Side-chain substitutions in a minibinder against diphthine synthase

The site on diphthine synthase from Thermoprotei mixes nonpolar and aromatic side chains with charged groups and the exposed backbone of a strand. A binder must cover the greasy parts while leaving the polar ones with partners or with access to water. The starting design is a helical minibinder of 85 residues. All structures and binding effects here are computed rather than measured.

Target sequence: MPWLAFVGLGLKLKHLTLEAIEVLKESDIIFLDSYTSVGEDISAETLSSFLKKQVIPVSRRNIEDENGKIIFDALDKGLNVSFAVIGDPFIATTHIALLLYAVRKGIRIKIVHGISIYSVAISCSGLMSYKFGKSATIVYPKEGITYEYFYDVIKENKRRGLHTLLLLDLDAEKGIFMGANEALKLLMEIERKRKERVILENEKVLVIARASLRNQKCIYGAISELVSKDFGPPPHAIIVPGKLHFIEEEALRRFMIK

Starting binder: SEEIEQLVDLLENVFDLFGPTPTFEGFLRQIARYFGNLEGEKARRIDRLVDRYFPLQAEAYSVAGGRRRFREIMREFFRQWRKIL

Modelled complex:
């Protein structure tokens, strides 16, 4: 009976586990999620070169709109299939839907975990992982609409004393990656409109540029100072602290603006 | 109903993570089809329902009280979805 493997790649080729390499090499066909994220040096071309196997990039249309037809067609031919995902297959993705359909079809499932932005950002921050609430993605305004849902996520987390990991918008096709500066400006704009004192210009937040990647940069400072700071190339992420324990404050001191 | 509220809770949390994107729209479609066990003509009716409601869900957060409005729109979506089942 053929199997479907969901294989986490981590955020760079060096994050590949021995288990991931083993499963990818055992599979008859490898599909790469090329749309949910971008890795430092992970592409269909680089992964193919590394494995000495063909890697077929797949689109959001292939997986989401067509409900994974390309994957199920390969399984119907009796092929063992790997679906490779940058990061982890089920963290900050909607791939649980594909898993549910595969299980319903009686397909044997394999899962290989990968290092995700969640583990890297939380770990490098020094903040207690059990004190993180829901994450949200800050997105660009579209057609005159400035979205505010992520402000509400911060609000609810803060009410519970919890930290918020904010992911930032991207359009890989156009090479557009939201910078931490832009995200902070949007938050300030929403705060000026809402006036609920959820996120203030004098409050400190953590910006993480290129988490676990080459030239990682972490800066902890007041929003008023961070909006003008150069964090270098993307990707960026932001952590808005909730209530800080003394130990968490000490950990963040490592990243204070000097 | 309790089922609808659970689905609304799920989709609100997923929306918080992904925002008003094709990925959220795709997930809404996949979940609606999955839990309805829908294929063929009924699945196409779900697609049209998503096309109608997703723009309204995306616009909900352009005003104060947007989360409440989003949940109201999502409840109506699932009420219509139930009629297709």
């Amino acid at each position: 009976m053929p199997w479907l493997a969901f294989v986490g790649l981590g955020l760079k080729l060096k994050h590949l586990t021995l288990e991931a390499i083993e499963v990818l090499k055992e599979s008859d066909i490898i599909f790469l999620d090329s749309y949910t994220s971008v890795g430092e040096d992970i592409s269909a071309e680089t992964l193919s070169s590394f494995l000495k196997k063909q890697v077929i990039p797949v689109s959001r249309r292939n997986i989401e709109d067509e409900n994974g037809k390309i994957i199920f067609d390969a399984l119907d031919k009796g092929l063992n299939v790997s679906f490779a995902v940058i990061g982890d297959p089920f963290i900050a993705t909607t791939h649980i839907a594909l898993l549910l359909y595969a299980v319903r079809k009686g397909i044997r499932i394999k899962i290989v975990h990968g290092i995700s932005i969640y583990s890297v950002a939380i770990s490098c921050s020094g903040l207690m992982s059990y004190k993180f609430g829901k994450s949200a993605t800050i997105v660009y305004p579209k057609e005159g609409i400035t979205y505010e849902y992520f402000y509400d996520v911060i609000k609810e987390n803060k009410r519970r004393g919890l930290h918020t990991l904010l992911l930032l918008d991207l359009d890989a096709e156009k090479g557009i990656f939201m910078g931490a500066n832009e995200a902070l400006k949007l938050l300030m704009e929403i705060e000026r409109k809402r006036k609920e004192r959820v996120i203030l210009e004098n409050e400190k937040v953590l910006v993480i540029a290129r988490a676990s990647l080459r030239n990682q940069k972490c800066i902890y400072g007041a929003i008023s100072e961070l909006v003008s700071k150069d964090f270098g190339p993307p990707p960026h992420a932001i952590i808005v602290p909730g209530k800080l324990h003394f130990i968490e404050e000490e950990a963040l001191r490592r990243f204070m603006i000097k | 109903s309790e089922e609808i509220e659970q689905l609304v809770d799920l989709l609100e949390n997923v929306f918080d993570l992904f925002g008003p994107t094709p990925t959220f729209e795709g997930f809404l479609r996949q979940i609606a089809r999955y839990f309805g066990n829908l294929e063929g003509e009924k699945a196409r009716r779900i697609d049209r329902l998503v096309d109608r409601y997703f723009p309204l869900q995306a616009e909900a957060y352009s005003v104060a009280g947007g989360r409440r409005r989003f949940r109201e729109i999502m409840r109506e979506f699932f009420r219509q979805w139930r009629k297709i089942l």

Substitutions always refer to the binder. Each mutant is built on and compared with the running best, initially the starting design, and is carried forward only where stated.

1. D16N/Q30D scores about level with the start. Binder Asp16, in helix 1, forms a salt bridge with target Lys134; Asn16 loses it but makes a backbone hydrogen bond to target Thr137. In helix 2, Gln30 hydrogen-bonds to target Ile63, Asn67 and Tyr101, whereas the shorter Asp30 only rests against Ala97 and Tyr101. The contacts do not explain why these losses cost so little.

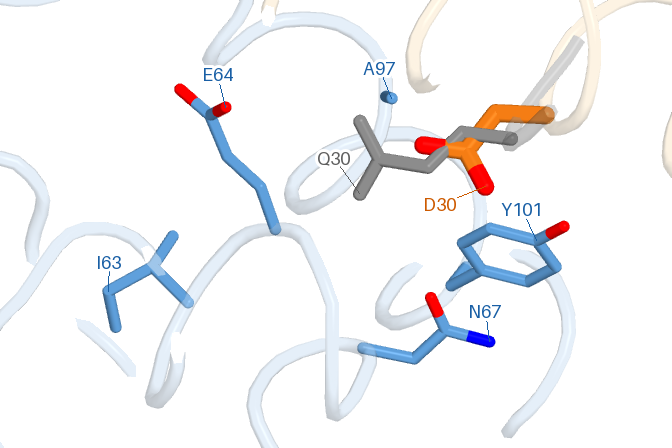
Q30D near target Ile63, Asn67, Ala97 and Tyr101, with the old side chain in gray, the new one in orange and target residues in blue. Throughout, dashed lines are the polar contacts of just the one model drawn; some don't hold up in repeat predictions, and the text doesn't count them.

2. D16Q/F18L leaves predicted affinity essentially unchanged. Gln16 replaces the salt bridge to target Lys134 with a hydrogen bond and still meets Val153. Binder Phe18 lies against the target loop of Ala92, Thr93 and Thr94, which the smaller Leu18 only grazes. Neither the charge nor the ring appears essential, at least in this combination.

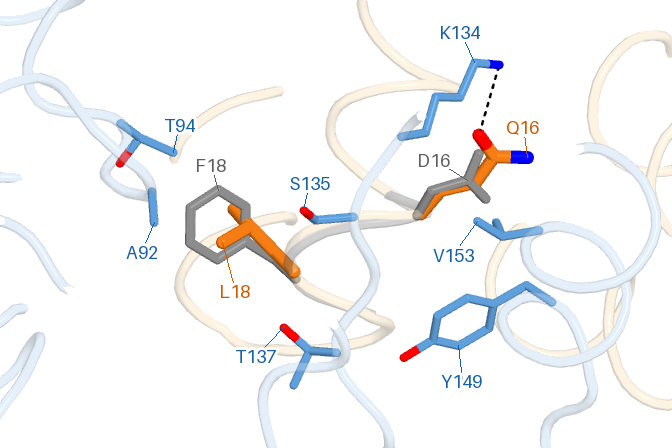
D16Q/F18L with target Ala92, Thr94, Lys134 and Val153.

3. The predicted effect of A64S is neutral. Neither alanine nor serine at this binder loop position keeps a lasting contact with the target, so the added hydroxyl presumably finds no partner there.

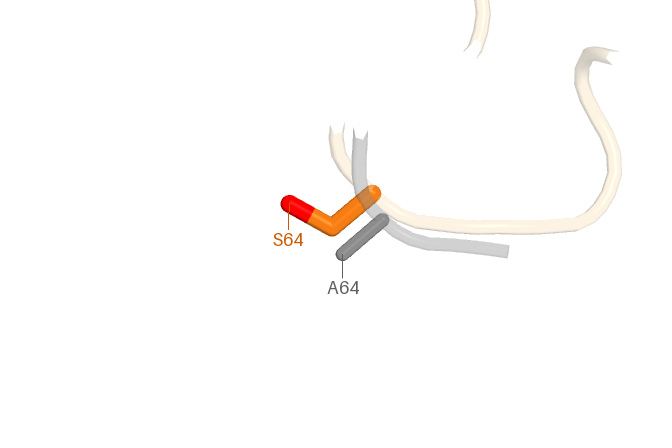
A64S, with no target residue close enough to be drawn.

4. Q30M is predicted to bind about as tightly as the start. Methionine gives up the amide's hydrogen bonds to target Ile63 and Asn67, but fits against Glu64, Asn67, Ala97 and Tyr101. Binder Arg33 meanwhile gains hydrogen bonds to target Asn67 and the Asp65 backbone. The packing and the new bonds may offset the loss.

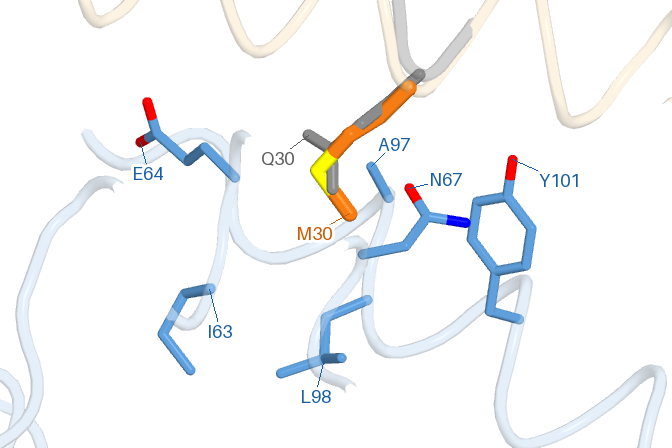
Q30M among target Ile63, Glu64, Asn67, Ala97 and Tyr101.

5. With N13S/F18N, predicted affinity falls. Binder Asn13 hydrogen-bonds to target Lys134, which Ser13 scarcely reaches. Asn18 retains only a glancing contact with target Thr94, where phenylalanine covers Ala92 through Thr94. Both new side chains in helix 1 may be too short for their partners, though their effects cannot be separated.

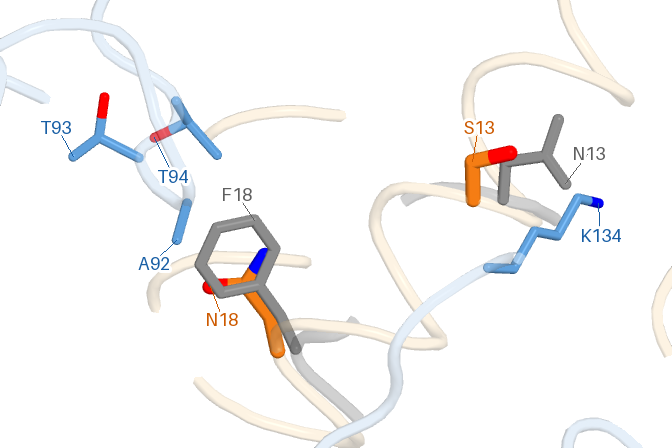
N13S/F18N with target Ala92, Thr93, Thr94 and Lys134.

6. Y34F/Y61D makes no appreciable difference to predicted binding. In helix 2, Phe34 preserves the tyrosine's contacts with target Leu100, Tyr101 and Arg104, suggesting that the hydroxyl is dispensable. In helix 3, Asp61 stays against target Tyr149, as Tyr61 does, and adds hydrogen bonds to the backbone of Glu148 and Tyr149. The cost of stripping water from a carboxylate may cancel their benefit.

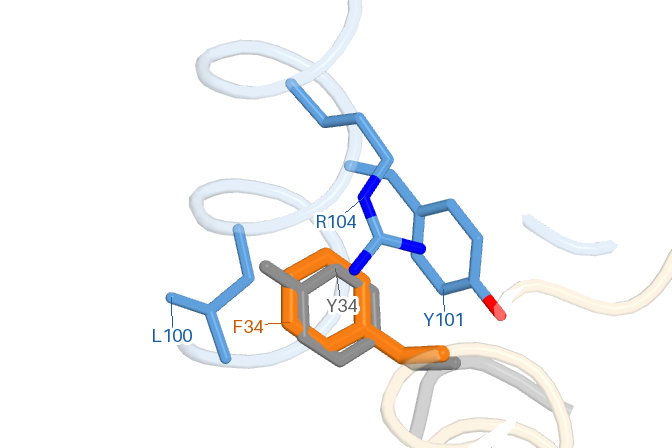
Y34F beside target Leu100, Tyr101 and Arg104.

7. F15S scores on a par with the start. Binder Phe15 leans on target Tyr149, and serine keeps little of that contact. New packing appears between binder Leu17 and target Ala136, and between binder Ala64 and target Arg194. Either this compensates or the ring contributes little.

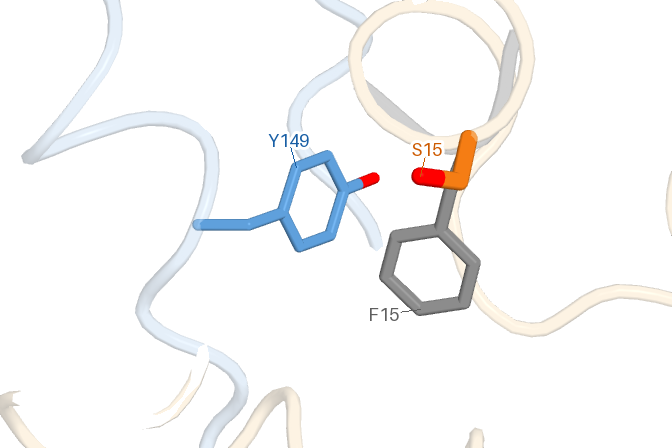
F15S beside target Tyr149.

8. F35L/Y61M scores above the start and becomes the running best. Position 35, in helix 2, has no persistent target contact with either side chain. Met61 exchanges the tyrosine's packing against target Tyr149 for light contact along Tyr147, Glu148 and Tyr149. Elsewhere, binder Asn37 and Ser62 now meet target Arg104 and Tyr147, respectively, and binder Asp16 gains a backbone hydrogen bond to target Thr137. The slimmer side chains may let the binder settle more closely, but neither can be credited alone.

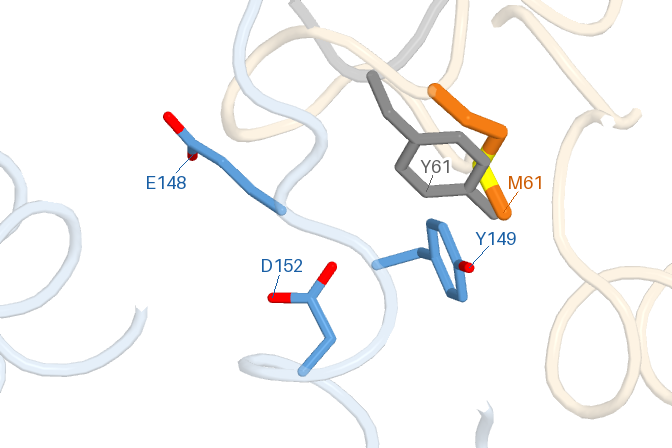
Y61M with target Glu148, Tyr149 and Asp152.

9. For G19W/T23Y, the predicted effect is strongly negative. In the running best, binder loop residue Gly19 just brushes target Tyr149, and binder Thr23 sits against target Thr94. The mutant cannot be placed reliably on the target, so its contacts are unknown. Two large rings may not fit here, or the loop may need glycine's backbone freedom.

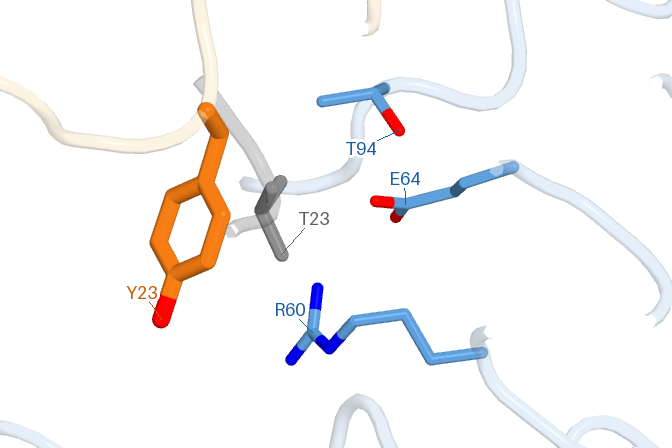
T23Y with target Arg60, Glu64 and Thr94.

10. Y34E is predicted to bind more weakly than the running best. Glutamate forms a salt bridge with target Arg104 but loses the ring's contact with Leu100, and binder Gln30 loses its hydrogen bond to target Tyr101. Since phenylalanine is tolerated in mutant 6, this target helix seems to favor a broad nonpolar face over a complementary charge.

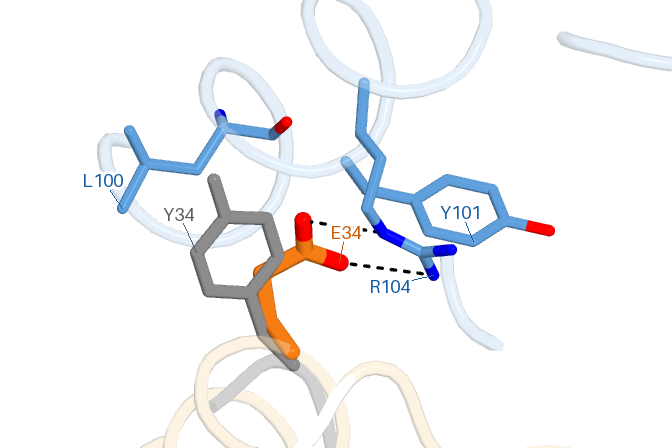
Y34E beside target Leu100, Tyr101 and Arg104.

11. Predicted affinity rises with R29K, which joins F35L/Y61M in the running best. Arg29, in binder helix 2, forms a salt bridge with target Asp65, whereas Lys29 has no stable partner on the target. Binder Asp16 also loses its packing against target Lys134 and its backbone bond to Thr137. Exposed salt bridges often contribute little, but these contact changes do not account for the gain.

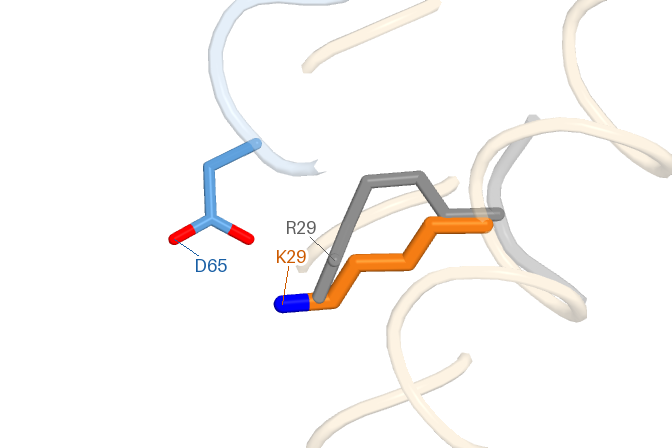
R29K near target Asp65.

12. R33I/R67K scores below the running best. Binder Arg33 hydrogen-bonds to the backbone of target Glu64, while Ile33 merely skims Tyr101. Arg67, in helix 4, bonds to the backbone of target Tyr149 and pairs with Asp152; Lys67 holds neither contact despite having the same charge. Arginine's reach and multiple hydrogen-bond donors probably matter at one or both positions.

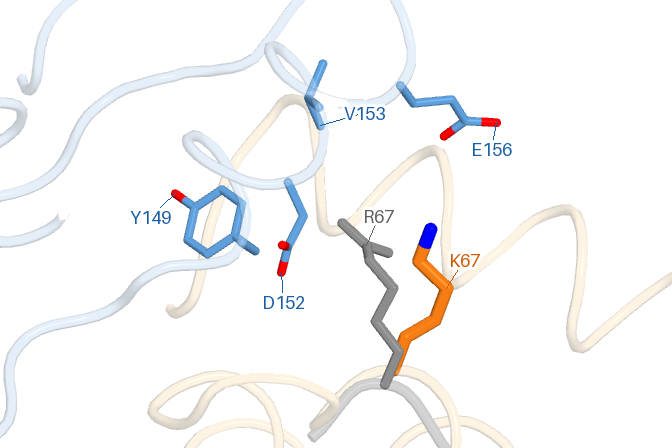
R67K with target Tyr149, Asp152, Val153 and Glu156.

13. With I46L, predicted affinity holds steady. This helix 3 position stays out of regular contact with the target, and the exchange conserves size and hydrophobicity. The backbone bond between binder Asp16 and target Thr137 returns without evident benefit.

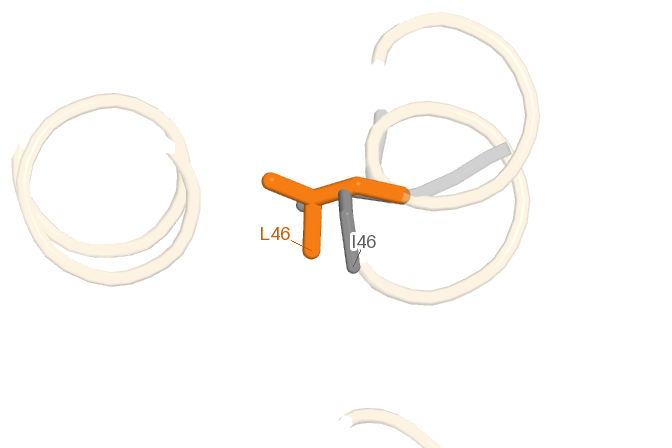
I46L, with no target residue near enough to appear.

14. E25K/E59K scores about the same as the running best. Neither glutamate engages the target consistently, nor does Lys25, and Lys59 makes only marginal contact with target Ile145. The two charge reversals are probably tolerated because they lie outside the main interface.

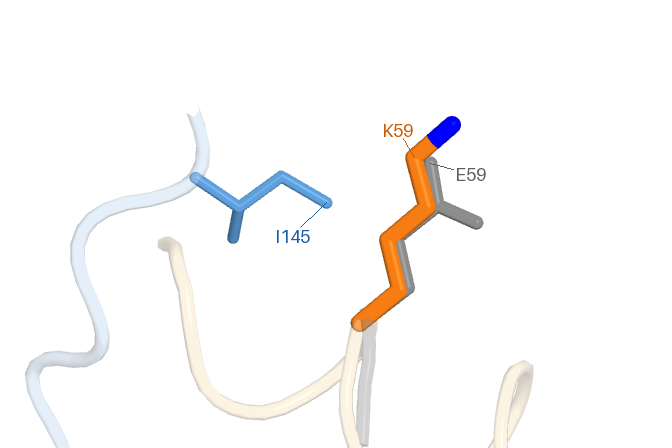
E59K near target Ile145.

15. L10Y/F18Q is predicted to bind more tightly, and both substitutions are kept. Tyr10 lightly touches target Ile96, where Leu10 has no sustained contact. Gln18 gives up some of the ring's packing but remains against target Thr94 and hydrogen-bonds to the Ala92 backbone. Binder Thr23 gains a hydrogen bond to target Glu64, and the backbone pairing with target Thr137 shifts from binder Leu17 to Asp16. Glutamine may combine the polarity that leucine lacks with the reach that asparagine lacks, although no mutant changes position 18 alone.

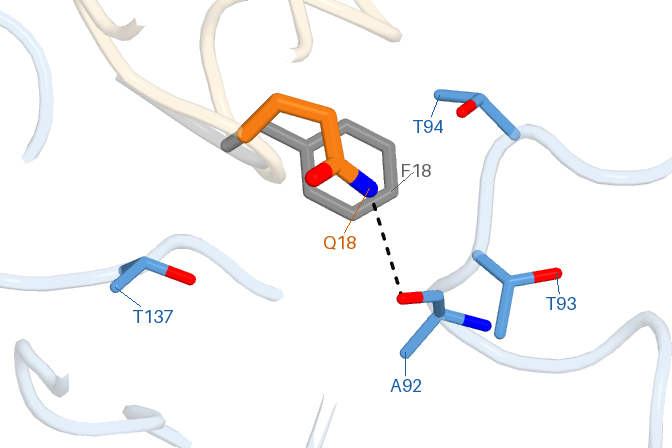
F18Q with target Ala92, Thr93, Thr94 and Thr137.

The best design overall is mutant 15, which carries L10Y/F18Q/R29K/F35L/Y61M. It scores far above the start, and its interface is predicted with confidence.

Final binder: SEEIEQLVDYLENVFDLQGPTPTFEGFLKQIARYLGNLEGEKARRIDRLVDRYFPLQAEAMSVAGGRRRFREIMREFFRQWRKIL

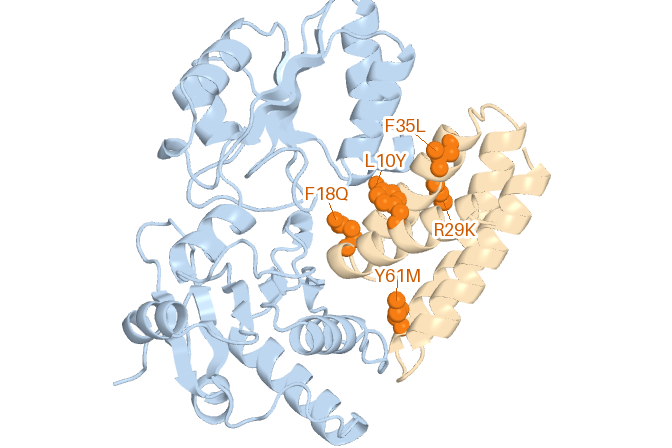
The final complex, with the target in pale blue, the binder in pale orange and the side chains that differ from the start as orange spheres.

The predictions favor a binder whose helix 1 meets the target's strand and neighboring loops with hydrogen bonds. Binder Asn13 and Asp16 engage target Lys134, although neutral amides appear acceptable at 16, and the backbone at 16 and 17 bonds to target Thr137. Position 18 appears to need enough length to reach target Ala92, and the best design has glutamine there together with Tyr10.

Along helix 2, the favored interface places binder Phe27 against target Thr94, Ile96 and Ala97, and an aromatic ring at 34 against target Leu100, Tyr101 and Arg104. Position 30 accepts glutamine or methionine, and lysine is preferred to arginine at 29 for reasons the contacts leave open. Binder Pro20, Met61 and Arg67 gather around target Tyr149, with Met61 favored in combination with Leu35.

The predictions argue against glutamate at 34 and against three paired changes: shortening 13 and 18, replacing the arginines at 33 and 67, and above all putting bulky rings at 19 and 23. A modelled salt bridge is by itself a poor guide at this site, since predicted affinity falls as one is gained at 34 and rises as one is lost at 29.